The target is Spore coat protein U domain-containing protein, from Vulcanimicrobiota bacterium.

Target sequence: MHRPLATVLLLTALVVPATARARNVSRFGVNIISCVVNSNGGNLTNGVNLVYYNTHDSAATEVDFRVNYKGQHYLLIDKGTFTRGAQINHNLTNSLTGQPWYGPAPKLCRVERVYLANGTALY

Starting minibinder: DLSDAEFDRKARRAAREVIRMFRDEGYTLVSMKKNRARRAYDLAFRDDETGEPRRARAAPDDGAHALRD

A model of the two together, with the target as the first chain:
Amino acid sequence: MHRPLATVLLLTALVVPATARARNVSRFGVNIISCVVNSNGGNLTNGVNLVYYNTHDSAATEVDFRVNYKGQHYLLIDKGTFTRGAQINHNLTNSLTGQPWYGPAPKLCRVERVYLANGTALY
Amino acid sequence: DLSDAEFDRKARRAAREVIRMFRDEGYTLVSMKKNRARRAYDLAFRDDETGEPRRARAAPDDGAHALRD
């Protein structure tokens, strides 16, 4: 007699909730690789961890992201000097207490505006 | 450092790239106007489905890698 139960098991656990991740919308020459909530129980570092890169020949000086989280839209702004192809990994937040950034992933993370060092702006 | 003619040529090239990016996102160019103060072109677009307006500014690249793939 076999152990058919083991066969059944493998499987389902696997249905890893890939759908639990944000829907990432890359636009205007900026590509999002990852968008997840980074929470440490309500401290000032809670926010959205965004991994992305600029594809423009000119460095980007600001990228604004629209994030839909828990039924609300947030505009998270990242400022810097982001040269072409450099992978950026930043934790962005608008909260001093870590709210609302705890729990599930955002439903949507979308590039909203892009500003380039050469003066080009996509807004 | 660019002459006015060279600046205008490079700025027009940048504008074409911006127009292409917006077209790929479902926007149609409504106007393209030279902005002398900013040494750039101001571009206005309309969403093909909703008519919602958006804007862009196209300026020449710094020229560092314009000639390479």

Every structure and binding effect described here is computed, not measured.

## Variant 1: two loop positions

When A59P+R68N is introduced into the starting binder, predicted binding declines sharply. Binder Ala59 originally rests against target Gly119 and makes a backbone hydrogen bond to target Thr120, while binder Arg68 has no lasting contact. The variant cannot be placed reliably on the target, so its contacts offer no explanation.

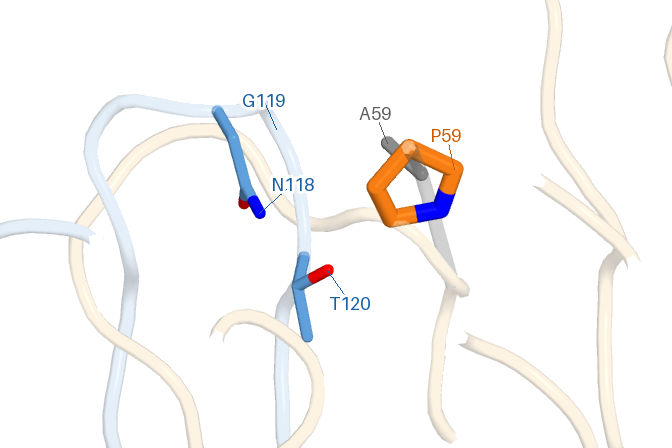
A59P overlaid on the earlier pose, with the old side chain gray, the new one orange, and target Asn118, Gly119 and Thr120 blue. Each close-up shows one of several predicted models, with close polar atoms joined by dashes; the discussion ignores those that don't recur across predictions.

## Variant 2: two aromatics and an aspartate

Consider F22I+Y27G+D61Q. It greatly hurts predicted binding, leaving no dependable complex. Binder Phe22 ordinarily lies against target Phe28 and Leu122, and binder Tyr27 hydrogen-bonds to target Arg27. Losing both rings may outweigh any relief of repulsion between binder Asp61 and target Asp57.

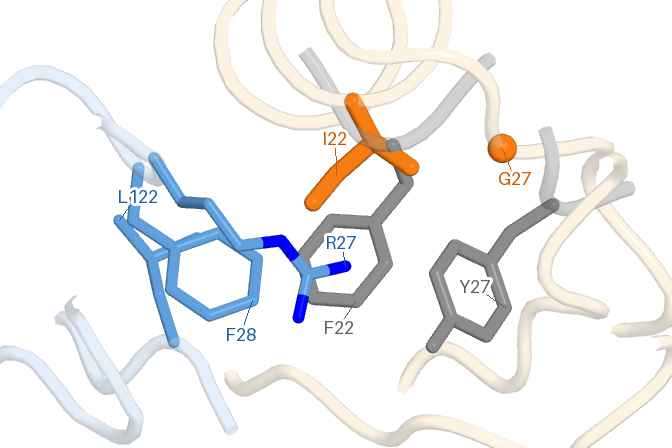
F22I+Y27G beside target Arg27, Phe28 and Leu122.

## Variant 3: the third strand's alanines

With A56V+A58I introduced, computed affinity falls steeply. Beforehand, binder Ala56 sits against target Leu122 and binder Ala58 grazes target Thr120. Branched side chains might crowd this strand, but the variant has no trustworthy pose to confirm that.

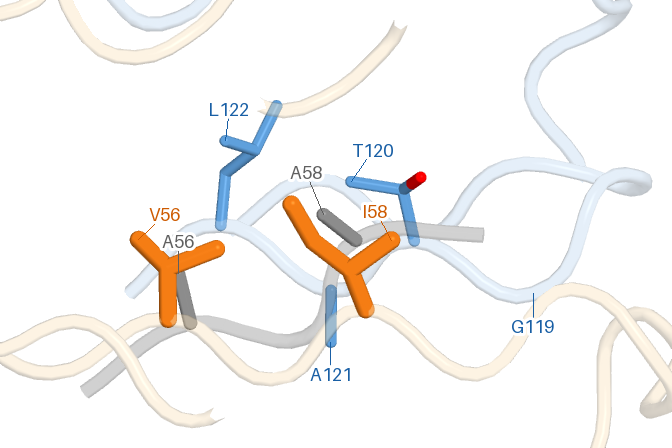
A56V+A58I with target Gly119 through Leu122.

## Variant 4: helix and loop

When F22V+E25R+P60W enters the running best, modelled binding drops heavily and the placement becomes uncertain. The binder loses its Phe22 ring, and its Glu25 salt bridge to target Arg27 gives way to a potentially repulsive charge. Binder Pro60 only brushes target Asn118 beforehand, but any of the edits could contribute.

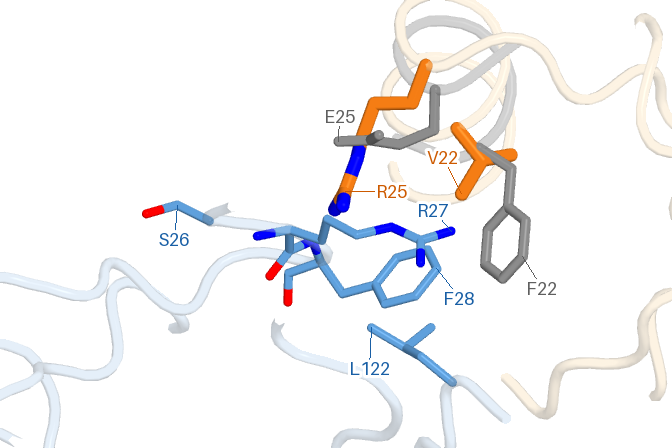
F22V+E25R overlaid on the earlier pose, near target Arg27, Phe28 and Leu122.

## Variant 5: two phenylalanines and a proline

Let's talk about R23F+Y27F+A59P. It greatly helps predicted binding and becomes the running best. Binder Phe27 packs against target Arg27 in place of the tyrosine's hydrogen bond. Binder Pro59 likewise gives up a hydrogen bond, settling against target Gly119 and Thr120, while binder position 23 still makes no steady contact.

Nearby, binder Asp47 takes over the salt bridge to target Arg27 from binder Glu25, which now lies against target Phe28 and hydrogen-bonds to its backbone. Binder Ala56 loosens from target Leu122, and binder Asp61 is no longer close to target Asp57. Since A59P also appears in variant 1, the accompanying edits evidently matter.

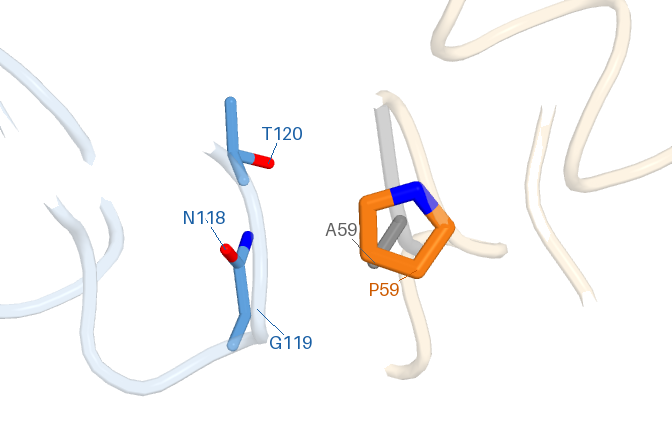
A59P beside target Asn118, Gly119 and Thr120.

## Variant 6: shifting an arginine

With R55L+A56R+H65Y introduced, expected affinity falls sharply, and no convincing pose emerges. In the running best, binder Arg55 pairs backbones with target Tyr123 and packs against it, binder Ala56 skims target Ala121 through Tyr123, and binder His65 has no stable partner. A long arginine at position 56 may disrupt this strand pairing.

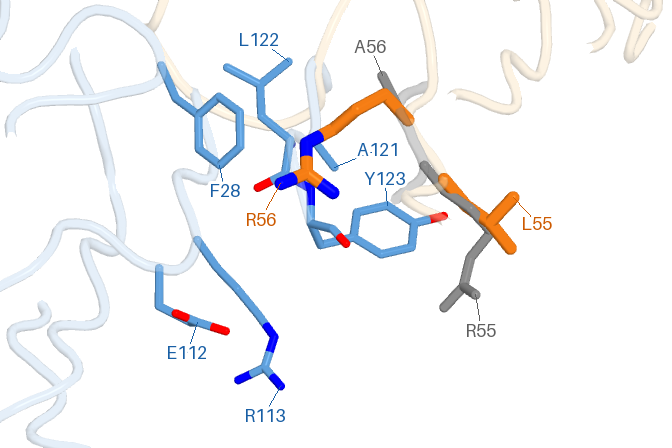
R55L+A56R overlaid on the earlier pose, near target Phe28, Glu112, Leu122 and Tyr123.

## Variant 7: strand and tail

When A58V+A66H is introduced, predicted binding improves greatly, and both edits join the running best. Binder Val58 gains only a glancing touch on target Thr120, binder position 66 remains without steady contact, and binder Arg54 loses a hydrogen bond to the backbone of target Tyr123. These contacts do not explain the gain.

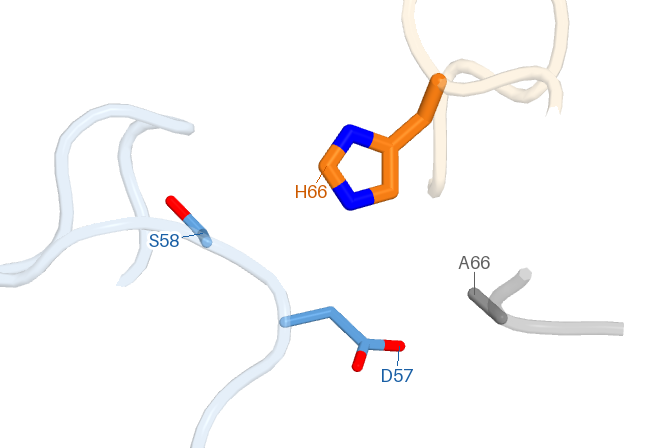
A66H near target Asp57 and Ser58, with the old binder overlaid on the new pose.

## Variant 8: along the third strand

Take E52R+V58I. It hurts computed binding badly. Binder Glu52 sits near the like-charged target Glu112, but arginine merely exchanges that neighbour for another like charge, target Arg110. Binder Ile58 grazes target Thr120 just as valine does. Either the new repulsion or the extra bulk could be responsible.

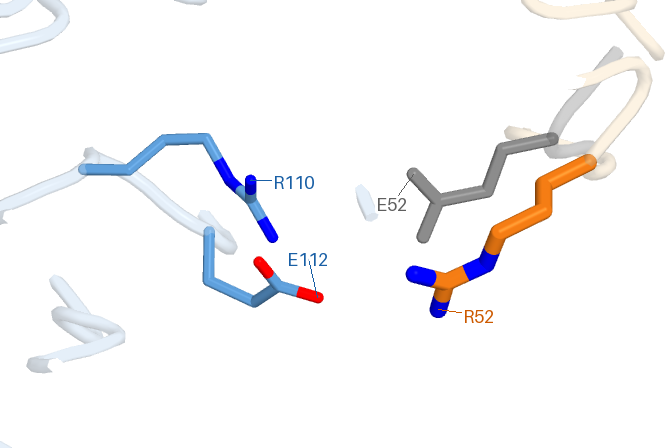
E52R with target Arg110 and Glu112.

## Variant 9: smaller side chains

With V58A+P59A+H66G introduced, modelled affinity falls a long way. Binder Ala59 trades packing against target Thr120 for a backbone hydrogen bond, while contacts at binder positions 58 and 66 are unchanged. Binder Arg54 and Arg57 gain hydrogen bonds to the target backbone, but binder Met21 loses target Leu122. Packing and loop rigidity may matter more here than added hydrogen bonds.

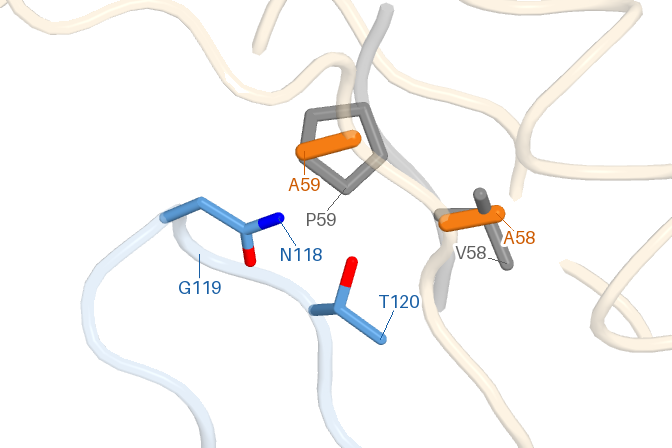
V58A+P59A beside target Asn118, Gly119 and Thr120.

## Variant 10: hydrophobic exchanges

When M21I+F27W+P59L is introduced, predicted binding declines severely, with no reliable pose. All three binder positions ordinarily touch the target: Met21 meets target Phe28, His56 and Leu122; Phe27 meets target Arg27 and Phe28; Pro59 meets target Gly119 and Thr120. The replacements remain hydrophobic, which suggests that shape matters too.

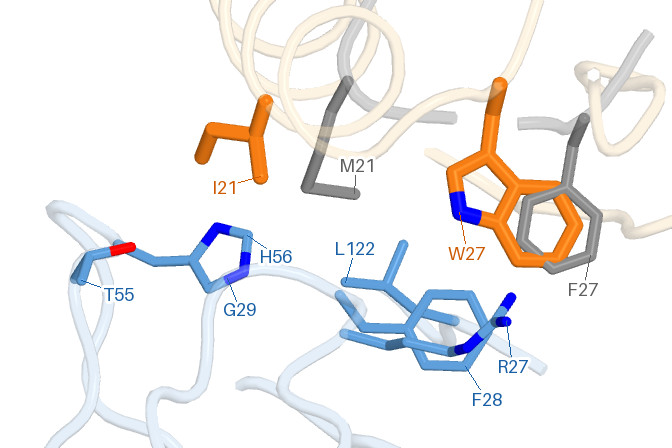
M21I+F27W among target Arg27, Phe28, His56 and Leu122.

## Variant 11: neutralizing two acids

Now consider E25M+D47N. It greatly weakens expected binding. Binder Met25 retains the glutamate's packing but cannot replace its hydrogen bond to the backbone of target Phe28. Binder Asn47 forfeits the salt bridge to target Arg27, and binder Val18 and Phe27 lose their packing against the target. The acids may together help position their hydrophobic neighbours.

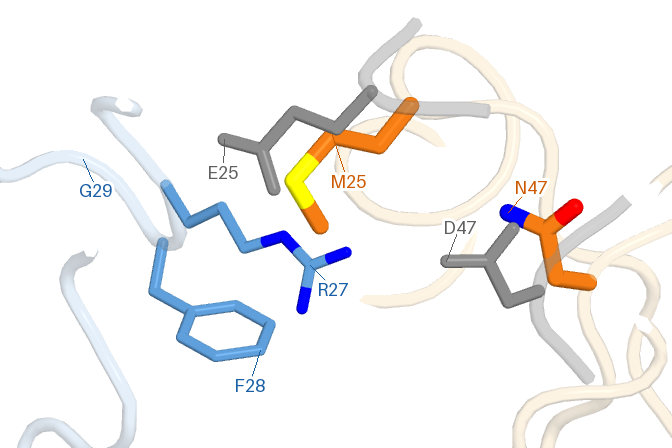
E25M+D47N beside target Arg27, Phe28 and Gly29.

## Variant 12: branched replacements

With F22L+A56V+R68T introduced, computed affinity drops steeply, and the binder's placement is unresolved. Leucine may not reproduce the fit of binder Phe22 against target Phe28 and Leu122. Valine may crowd the spot where binder Ala56 brushes target Ala121 and Leu122. Binder Arg68 has no steady contact to lose.

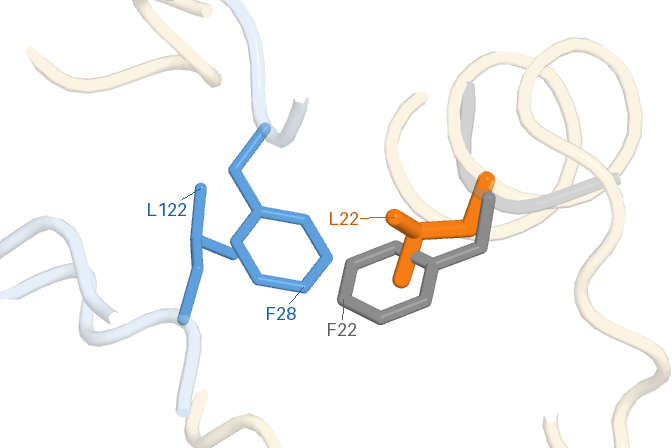
F22L overlaid on the earlier pose, with target Phe28 and Leu122.

## Variant 13: helix, strand and loop

When M21R+E52A+P59Y enters the running best, modelled binding declines sharply, without a credible complex. Removing binder Glu52 should ease repulsion from target Glu112. However, binder Arg21 would bring charge against the hydrophobic target Phe28 and Leu122, and tyrosine may not fit where binder Pro59 does.

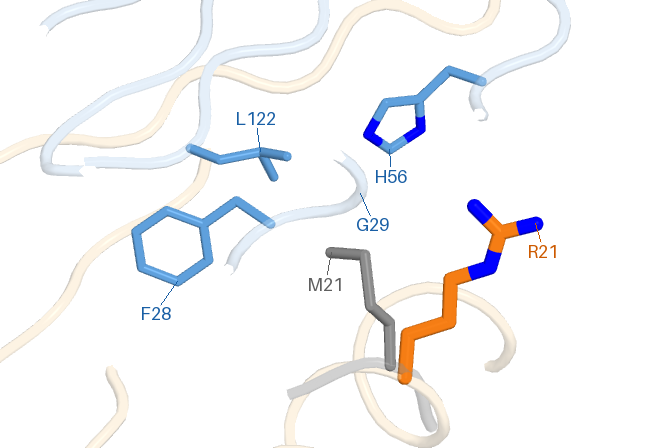
M21R overlaid on the earlier pose, near target Phe28, His56 and Leu122.

## Variant 14: shorter polar side chains

Let's talk about E25N+R57K. It hurts predicted binding greatly. Binder Asn25 still touches target Arg27 and hydrogen-bonds to the backbone of target Phe28, but no longer packs against the latter. Binder Lys57 similarly keeps its backbone pairing with target Ala121 while losing the packing. Preserving hydrogen bonds appears to be insufficient.

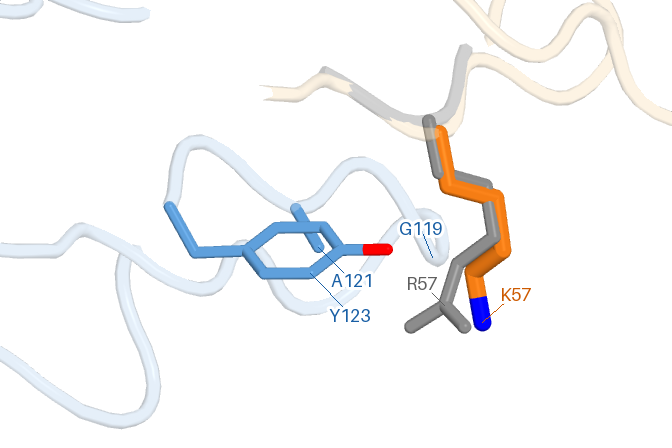
R57K with target Gly119, Ala121 and Tyr123.

## Variant 15: strand charges

With E52R+R55Q introduced, expected affinity falls. Binder position 52 sheds its like-charge encounter with target Glu112 and forms no steady contact. Binder Gln55 preserves both backbone pairing and packing with target Tyr123, so the contacts leave the decline unexplained.

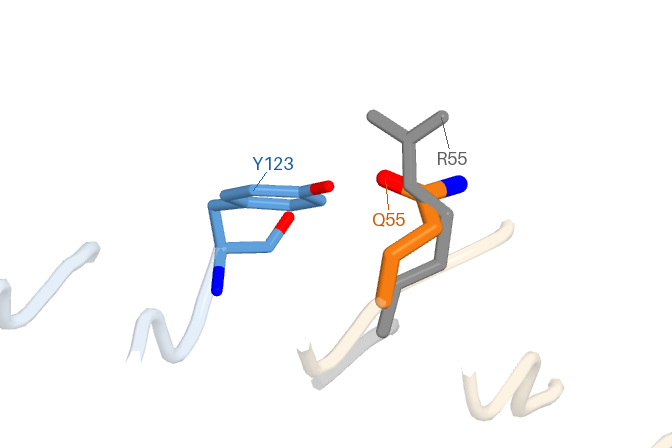
R55Q beside target Tyr123.

## Variant 16: near the chain ends

When S3D+H66A is introduced, predicted binding holds about steady, and the running best is retained. Neither binder position has a lasting target contact before or after. Binder His66 thus seems dispensable, which hints at, without proving, a larger role for A58V in variant 7.

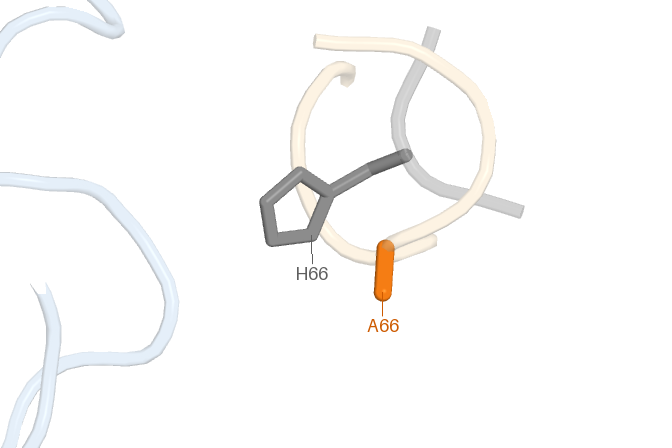
H66A, with the old binder overlaid on the new pose and no target residue close enough to draw.

## What the target wants

The overall best is variant 7, which carries R23F+Y27F+A58V+A59P+A66H. Its interface is confidently modelled, and its predicted binding is far better than the starting design's.

Final sequence: DLSDAEFDRKARRAAREVIRMFFDEGFTLVSMKKNRARRAYDLAFRDDETGEPRRARVPPDDGAHHLRD

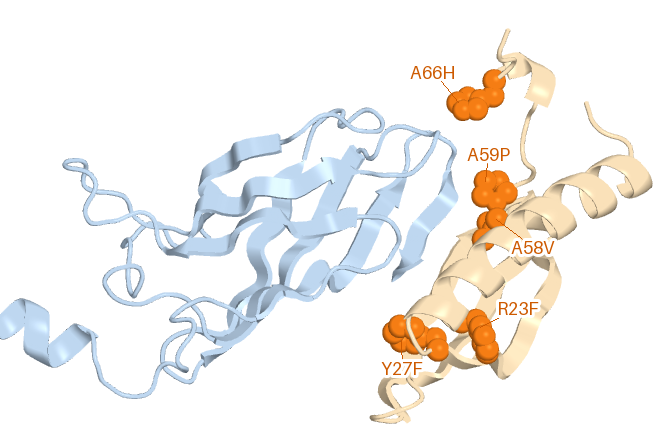
The final complex, with the target pale blue, the binder pale orange, and side chains that differ from the start as orange spheres.

The predictions favor a hydrophobic helix face, binder Val18, Met21 and Phe22, covering the patch formed by target Phe28, His56 and Leu122. Around target Arg27 and Phe28, they favor a ring and two acids on the binder: Phe27 for packing, Asp47 for the salt bridge, and Glu25 for packing and a hydrogen bond to the backbone.

Along the third strand, binder Arg55 and Arg57 pair backbones with target Tyr123 and Ala121, respectively, and pack against them, while binder Arg54 forms a salt bridge with target Glu112. Compact binder residues complete the favored pattern: Ala56, Val58, and Pro59 against target Gly119 and Thr120.

The predictions disfavor variants that enlarge binder Ala56, replace binder Met21 or Phe22, remove the acids around target Arg27, or put arginine at binder position 52. Because every variant combines edits, each of these single-position preferences remains an inference.